# Reading a predicted interface: a binder for a cyclophilin-type domain

The target is a PPIase cyclophilin-type domain-containing protein from Nocardioidaceae.

Target sequence: MTVKTVPALALALAAAMLSTACSSEQSDAGSAPSSSSASPGKGGCAYVDSGQEAAKPVQKPPAEPTEKGDVPVDIATNFGDLSATLDGKTAPCAVNSFLSLARQGWYDDTSCHRITSDSRGFHVLQCGDPTGTGTGDPGYRFAEEVDADTSYEPGTIAMAKTTQPDTTGAQLFIVYDTTQLPAQYTVLGTLTPAGLAVAKKAAAAAVKGKPDGYDGPPATAVTVTGVTRG

Starting binder: SDRYDADYRRVSDDVLAVDITDNETGDEYLLVVDREAEWAVLYNADRNRIAGFKYTGDLDDVDVDDVSRRVPVII

This is the structural model for those sequences.
Amino acid sequence: MTVKTVPALALALAAAMLSTACSSEQSDAGSAPSSSSASPGKGGCAYVDSGQEAAKPVQKPPAEPTEKGDVPVDIATNFGDLSATLDGKTAPCAVNSFLSLARQGWYDDTSCHRITSDSRGFHVLQCGDPTGTGTGDPGYRFAEEVDADTSYEPGTIAMAKTTQPDTTGAQLFIVYDTTQLPAQYTVLGTLTPAGLAVAKKAAAAAVKGKPDGYDGPPATAVTVTGVTRG
Amino acid sequence: SDRYDADYRRVSDDVLAVDITDNETGDEYLLVVDREAEWAVLYNADRNRIAGFKYTGDLDDVDVDDVSRRVPVII
């Protein structure tokens, strides 16, 4: 499959150069390839050193998840609250990590670095990097918590990862409109209807003046100011 | 590194393109770095954008192993 796509890759270069404003970022990006499955240690989750220094000082989460059910939260932004329910049953390790990072101030005053707006089915707002570049991580990584029927409906909050398995970190994305993705990204939780309305408002500002197919930095800054339990 | 073959092409004074092959999987990617826009985009072989990140460094310092290790994607 992958070998057969070389010509398409070259064509994408030409189209991308002509149709979108590209911006350069610092080359701190990437993830180490993982050849081992991250088995949970006794008591639960395995949080493995990522091989890069944390973008902001944090301690690893406890190995035993502090929550195993629904967790209401508010993710406050300069556009209002992204009210959500986190899924500690399906994604105990991702919810545990998110809550641990939130308690330590990881998400406080962080910008969302990337927005997509593509009528072919790609509408995400990507957040959770205190550097604002898209290359920062919390110094640790862990396994994806997905199953075969995972889908990414509007209102989904999911965890980003690299092309390699077991590279979930701190970055997340919010699905604010129709999005089609393979079941590879841990679903952290779901926005309430009010939270989704805020996400759509933020996204509208972030893509103002941008064409269909946009993938780049928000036109208007979207800032997460903090995370509180609901 | 031996994991990735990279063919670096200077498209213009401000734009670098890198054709990338993952030698373990056979997957192919394209990285486009635009110094003036301060933005980089990673594409999969189907011409879909799978990552975007800020890049402010020298085009001569772009390192495919570092990108593949540090940049989260959404495919």

Every structure and every outcome below was computed, inferred from a model's predictions of the complex; none was measured.

## The C-terminal tail

The R35E + Y43L + V71E variant changed two binder residues that had no lasting contact with the target, Arg35 and Tyr43, and one in the tail loop, Val71, which lay lightly against the target's Gly134, Thr135 and Thr162. This variant should bind the target less tightly than the starting design, which remained the best design so far. The binder settled in a different pose, with Glu71 making only slight contacts, among them Gln52 and Asp137. Placing a negative charge near Asp137 may have been unfavorable, but the three replacements were not separated.

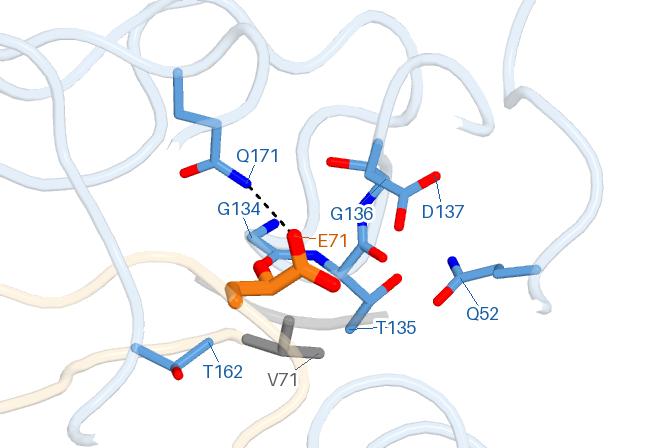
Close-up of V71E, with the old side chain in gray, the new one in orange and target residues, including Gln52, Thr135, Asp137 and Thr162, in blue. In every panel, a dashed line is a polar contact in that particular model; the discussion ignores those that don't recur across predictions.

The E28H + T56I + I74V variant reached further along the tail. Glu28 and Thr56 had no lasting target contact, whereas Ile74 sat against the target's Phe122, Gln126, Phe173 and Leu181. Our calculations indicated that the combination disfavored complex formation with the target, so the starting design was kept. The pose changed again, and Val74 only grazed Arg114, Gln126 and Ala160. The tail had lost most of its greasy surroundings, though the contacts don't show which replacement was responsible.

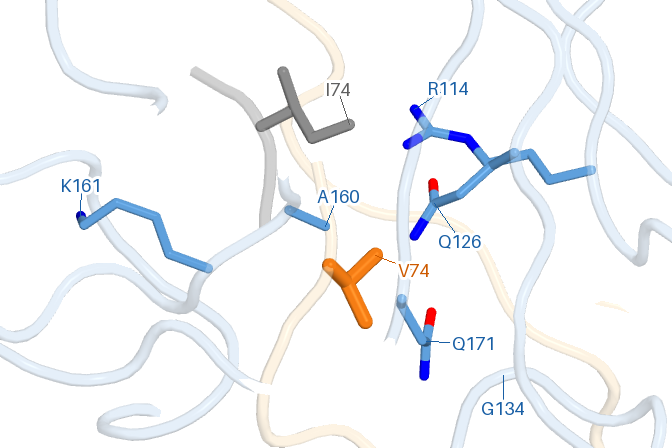
Close-up of I74V, with the old binder laid onto the new pose and target residues Arg114, Gln126, Gly134, Ala160, Lys161 and Gln171 drawn.

## The Arg49 loop and the neighboring strands

R49Q was a single replacement in a binder loop. The Arg49 side chain hydrogen bonded to the backbone of the target's Asp215 and lay against that residue. Predicted affinity for the target after R49Q: unchanged. The starting design was retained. Gln49 kept the bond to the Asp215 backbone and gained another hydrogen bond to Asp215 as the pose shifted. Glutamine has no charge but is still polar, which may be why it could stand in for arginine.

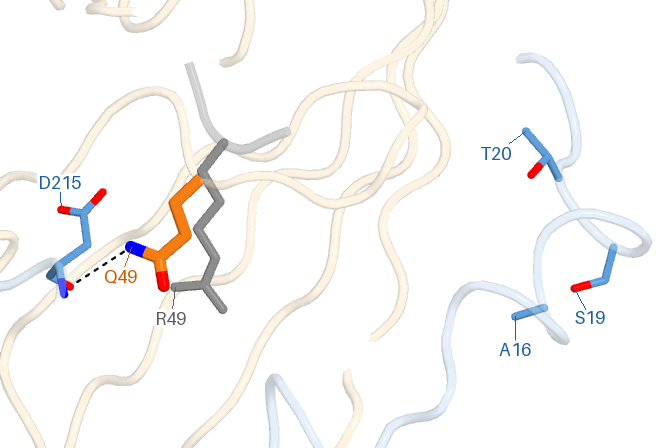
Close-up of R49Q, with target residues Ala16, Ser19, Thr20 and Asp215 drawn.

The R9M + A45M + R49L variant returned to the same loop. Arg9, on the binder's first strand, had brushed the target's Leu13; Ala45 had no lasting contact; Arg49 made the Asp215 contacts just described. This variant should bind the target far less tightly than the best design so far, and none of it was carried forward. No binding pose could be predicted reliably, so there are no new contacts to interpret. Leucine's side chain cannot hydrogen bond to Asp215 as arginine or glutamine can, a likely but unisolated contributor.

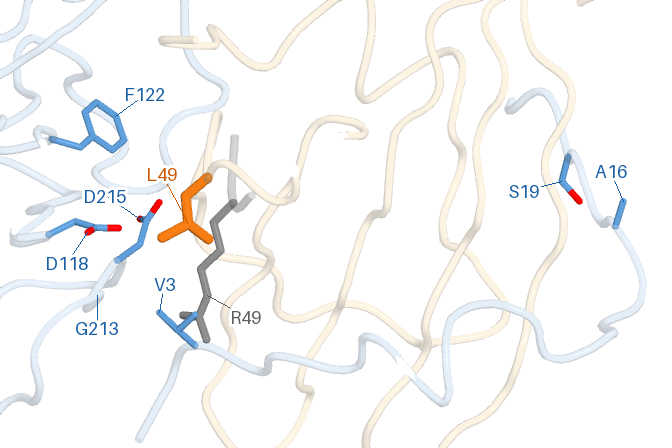
Close-up of R49L, with target residues including Val3, Asp118, Phe122, Gly213 and Asp215 drawn.

The E38K + K54P + D61T variant altered Lys54, on the binder's fifth strand, which paired backbone to backbone with the target's Thr133 and also rested against it. Glu38 and Asp61 had no lasting target contact. Our calculations indicated that the variant disfavored complex formation with the target, and the starting design stayed in place. Again the predicted pose was too uncertain to read. Proline generally fits poorly within a strand, so K54P may have disturbed the pairing with Thr133, although the other two replacements cannot be excluded.

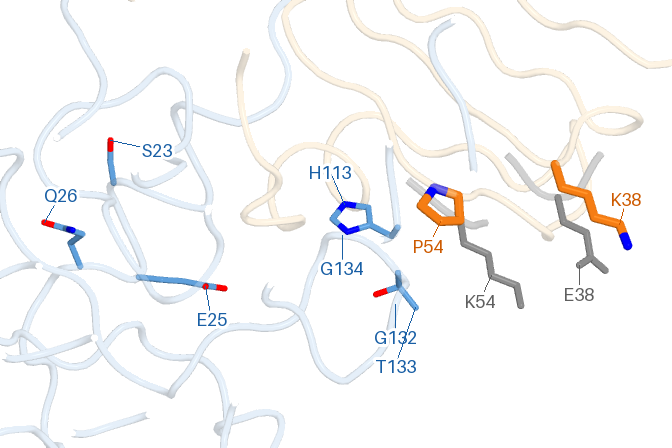
Close-up of K54P and E38K, with target residues including Glu25, His113, Thr133 and Gly134 drawn.

Y29L tested the binder's third strand alone. Tyr29 had lain against the target's Thr163. Predicted affinity for the target after Y29L: unchanged, so the replacement was not adopted. Leu29 made no lasting contact, and the pose shifted. The smaller side chain gave up the tyrosine's contact at no predicted cost, which suggests that this contact contributed little.

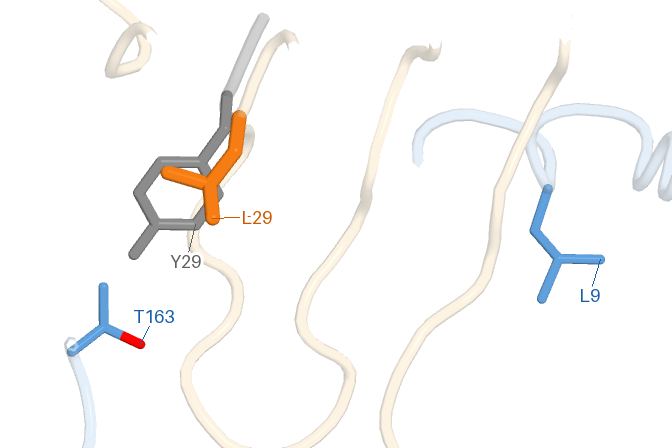
Close-up of Y29L, with target residues Leu9 and Thr163 drawn.

## The chain end and strand five

I75G changed the binder's final residue. Ile75 hydrogen bonded to the target's Tyr185 through its backbone. This variant should bind the target far more tightly than the starting design, and it became the best design so far, with Gly75 carried forward. The pose shifted, but the backbone hydrogen bond to Tyr185 remained. Because that bond does not depend on a side chain, glycine could preserve it; the contacts do not explain why the predicted gain was so large.

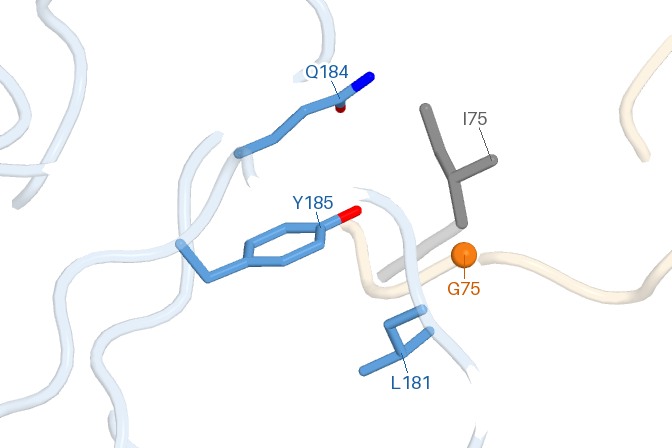
Close-up of I75G, with target residues Leu181, Gln184 and Tyr185 drawn.

The E36T + R49S + A51R variant was built on the Gly75 design. There, Arg49 lay against Asp215 and hydrogen bonded through its backbone to the target's Arg114; Ala51, on strand five, lightly touched Arg114; Glu36 had no lasting contact. Our calculations indicated that the variant strongly disfavored complex formation with the target, and the Gly75 design was kept. Ser49 hydrogen bonded to Asp215, while Arg51 lay loosely near Arg114, Thr163 and Asp215. Elsewhere, Tyr4 lost its hydrogen bond to Gln164 and Ile50 its backbone bond to Arg114. Bringing one arginine close to another may have been unfavorable, but R49S changed the same area.

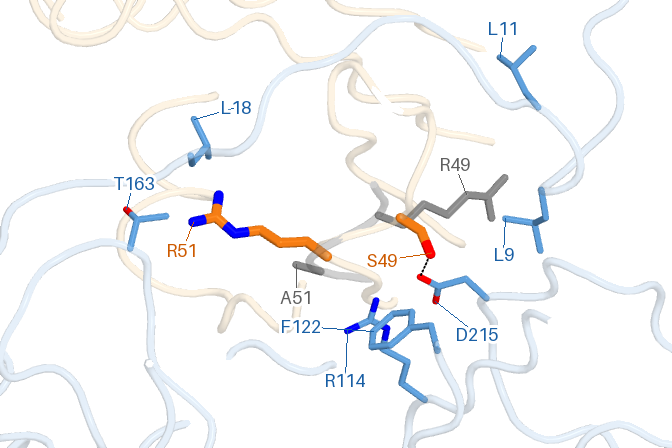
Close-up of R49S and A51R, with target residues including Arg114, Phe122, Thr163 and Asp215 drawn.

## The helix and the tail

The V15E + S68E + I74V variant combined a residue without lasting contact, Val15, with Ser68 on the binder's helix, which lightly touched the target's Thr162, and Ile74, which was in contact with Phe122, Gln126, Ala160, Phe173 and Leu181. Predicted affinity for the target after these replacements: improved. All three joined Gly75 in the best design so far. Glu68 hydrogen bonded to Thr163. Val74 gained a backbone hydrogen bond to Arg114 and touched Val124, but no longer rested on Leu181. Valine is slightly smaller than isoleucine yet still hydrophobic, so it could remain among these residues. Its share of the gain is unknown, since I74V had also appeared in a weaker combination.

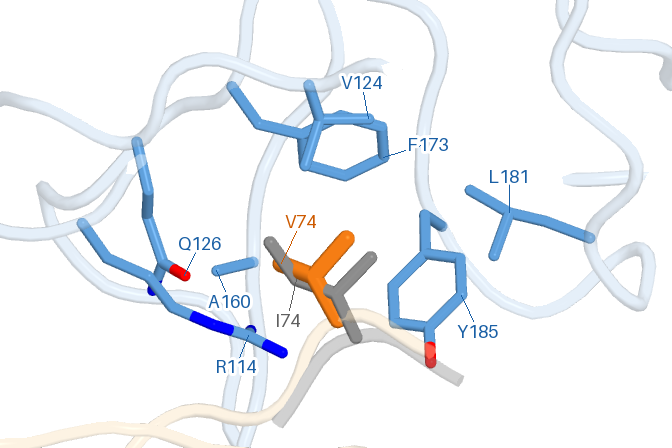
Close-up of I74V, with target residues including Arg114, Val124, Gln126, Phe173 and Leu181 drawn.

The Y4M + R69H + V74K variant replaced Tyr4, which hydrogen bonded to the target's Gln164; Arg69, which lightly touched several residues including Arg141 and Thr162; and the newly placed Val74. This variant should bind the target far less tightly than the best design so far, which was left unchanged. No reliable pose emerged. Lysine's charge would suit the surroundings of Phe122, Val124 and Phe173 poorly, a plausible reason that the other two replacements prevent us from confirming.

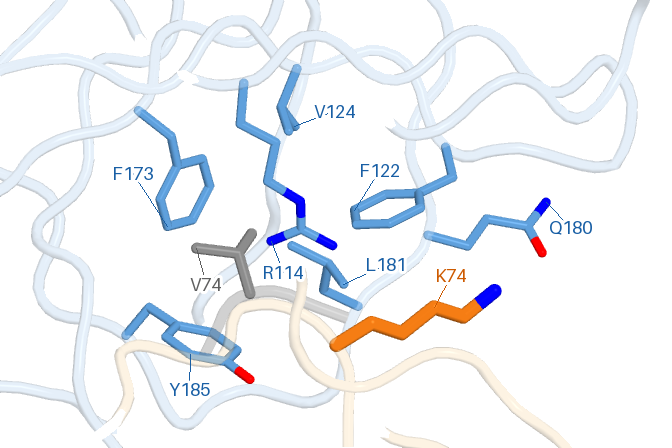
Close-up of V74K, with target residues including Arg114, Phe122, Val124, Phe173 and Tyr185 drawn.

## Strand five, the helix and the tail together

A51G was tried alone. Ala51 lightly touched the target's Arg114. Our calculations indicated that A51G was neutral toward complex formation with the target, and it was not adopted. Gly51 kept the slight contact. Ile50 regained its backbone hydrogen bond to Arg114 and Val74 touched Leu181, while Arg70 lost its hydrogen bond to Gln52. Removing so small a side chain probably changed little directly, and these gains and losses may have offset one another.

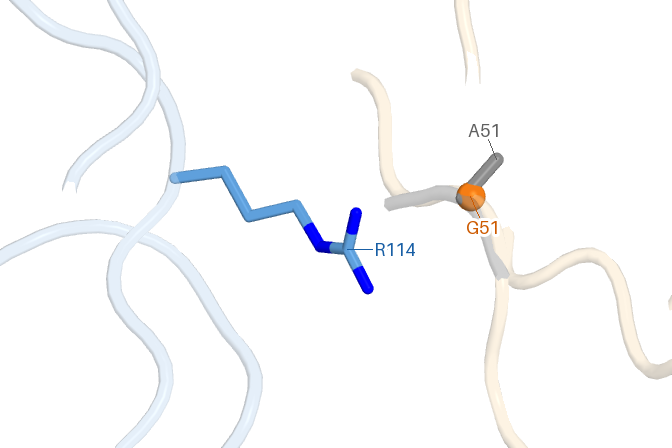
Close-up of A51G, with target residue Arg114 drawn.

The K54I + R69Q + V71T variant involved Lys54, paired with Thr133; Arg69, with its light contacts near Arg141 and Thr162; and Val71, lightly touching Gly134, Thr135, Lys161 and Thr162. Predicted affinity for the target after these replacements: greatly reduced. The best design so far was unchanged. Ile54 kept its contacts with Thr133, Gln69 touched only Thr162, and Thr71 stayed near Gly134, Thr135 and Thr162. Arg3 moved off Gln164, and Pro72 off Ala160 and Lys161. These losses fit a weaker interface, but do not identify the replacement behind them.

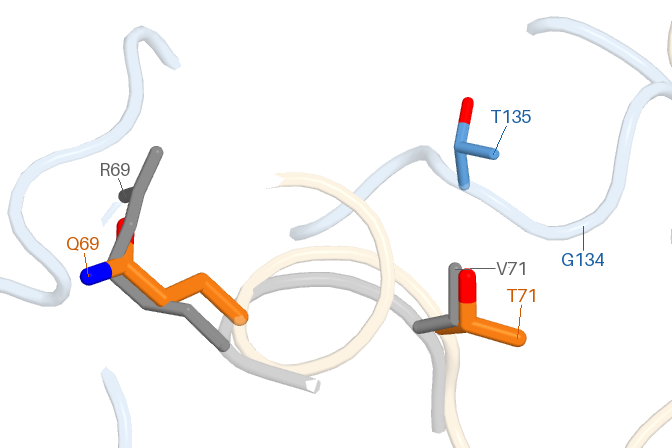
Close-up of V71T and R69Q, with the old binder laid onto the new pose and target residues Gly134 and Thr135 drawn.

The R3I + E68K + R70K variant replaced Arg3, which lay against the target's Gln164; Glu68, hydrogen bonded to Thr163; and Arg70, which both touched and hydrogen bonded to Gln52. This variant should bind the target as well as the best design so far, so that design was kept. Ile3 lost its contact, Lys68 still hydrogen bonded to Thr163, and Lys70 stayed against Gln52 without the hydrogen bond. Lysine can hydrogen bond as glutamate can, and it shares arginine's positive charge, which may explain the tolerance at positions 68 and 70.

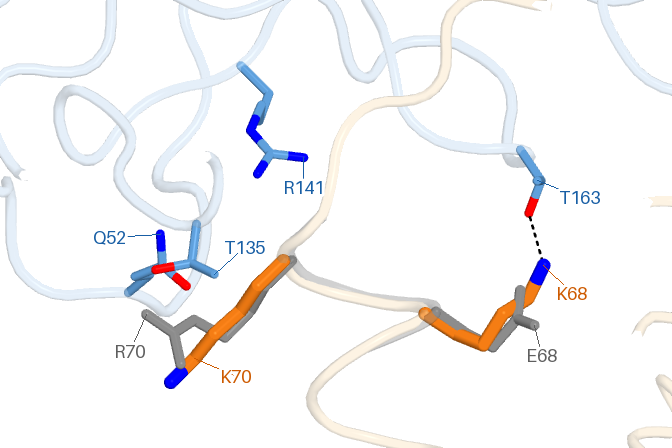
Close-up of R70K and E68K, with the old binder laid onto the new pose and target residues Gln52, Thr135, Arg141 and Thr163 drawn.

The R70E + P72A + V74A variant changed Arg70, bound to Gln52; Pro72, resting on the target's Ala160, Lys161 and Gln171; and Val74, set among Phe122, Val124, Gln126, Ala160 and Phe173. Our calculations indicated that it strongly disfavored complex formation with the target, and nothing was carried forward. All three new residues made only slight contacts, even though Arg49 gained a salt bridge to Asp118. Alanine's smaller side chain probably filled the space at 72 and 74 less well, while R70E also reversed a charge.

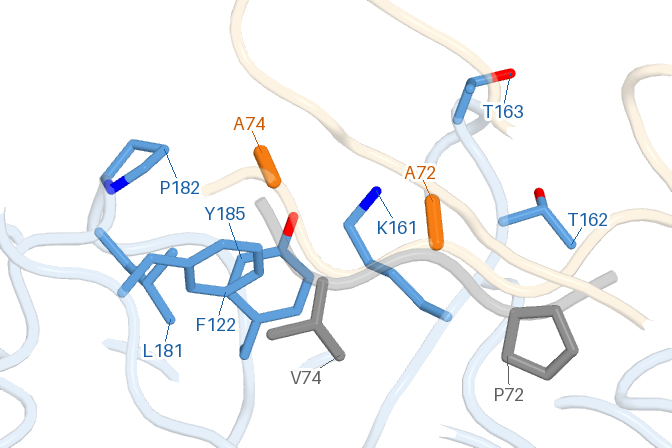
Close-up of V74A and P72A, with target residues including Phe122, Lys161, Leu181 and Tyr185 drawn.

The V41T + A51G + R70K variant combined Val41, which had no lasting contact, with Ala51, near Arg114, and Arg70, at Gln52. Predicted affinity for the target after these replacements: improved. All three were carried forward. Thr41 still made no lasting contact. Lys70 lay against Gln52 and gained a backbone hydrogen bond to Arg141; Ile50 again bonded to Arg114 through its backbone, and Val74 reached Leu181. These added contacts fit the gain, but A51G alone had been neutral, so the credit cannot be assigned to any one replacement.

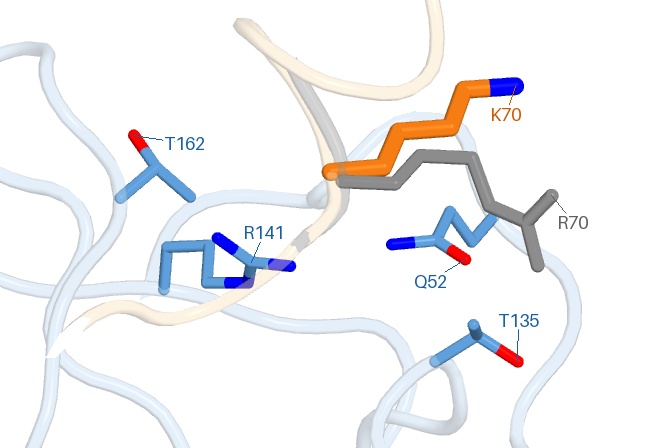
Close-up of R70K, with target residues Gln52, Thr135, Arg141 and Thr162 drawn.

## The complete interface

The V41T + A51G + R70K variant was the best design overall. It also carried V15E, S68E, I74V and I75G, and was predicted to bind far more tightly than the starting design.

Final binder: SDRYDADYRRVSDDELAVDITDNETGDEYLLVVDREAEWATLYNADRNRIGGFKYTGDLDDVDVDDVERKVPVVG

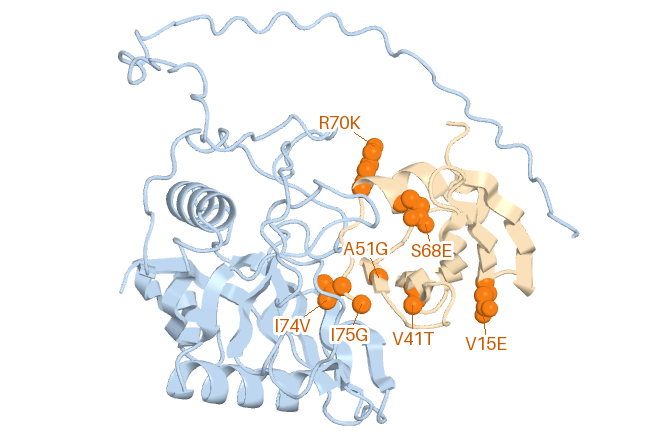
The whole final complex, with the target in pale blue, the binder in pale orange and the side chains that differ from the start as orange spheres.

## What this target wants from a binder

The predictions favor a tail that places a mid-sized hydrophobic residue at position 74, among the target's Phe122, Val124, Phe173 and Leu181. Valine served in both improved designs that carried it; lysine and alanine appeared only in much weaker combinations. Pro72 should probably stay, and glycine at 75 is the clearest single preference, keeping the backbone bond to Tyr185.

On the helix, position 68 favors a side chain able to hydrogen bond to Thr163, and position 70 a positive one beside Gln52; glutamate at 70 is best avoided, with the doubt that it was tested only in company. Position 49 favors a polar side chain long enough to meet Asp215, such as arginine or glutamine. Position 51 favors a small residue near Arg114.

Lys54 pairs with Thr133 through its backbone, so proline there looks risky. Val71 is best left alone, since both polar replacements came in weaker combinations. Tyr29 tolerated leucine, and Arg3 tolerated isoleucine within a neutral combination. Trp39 and Phe53 also line the predicted interface, against Gly216 and Pro217 and against Gly134 and Thr135, but neither was varied, so the case for keeping these aromatic residues rests on their contacts alone.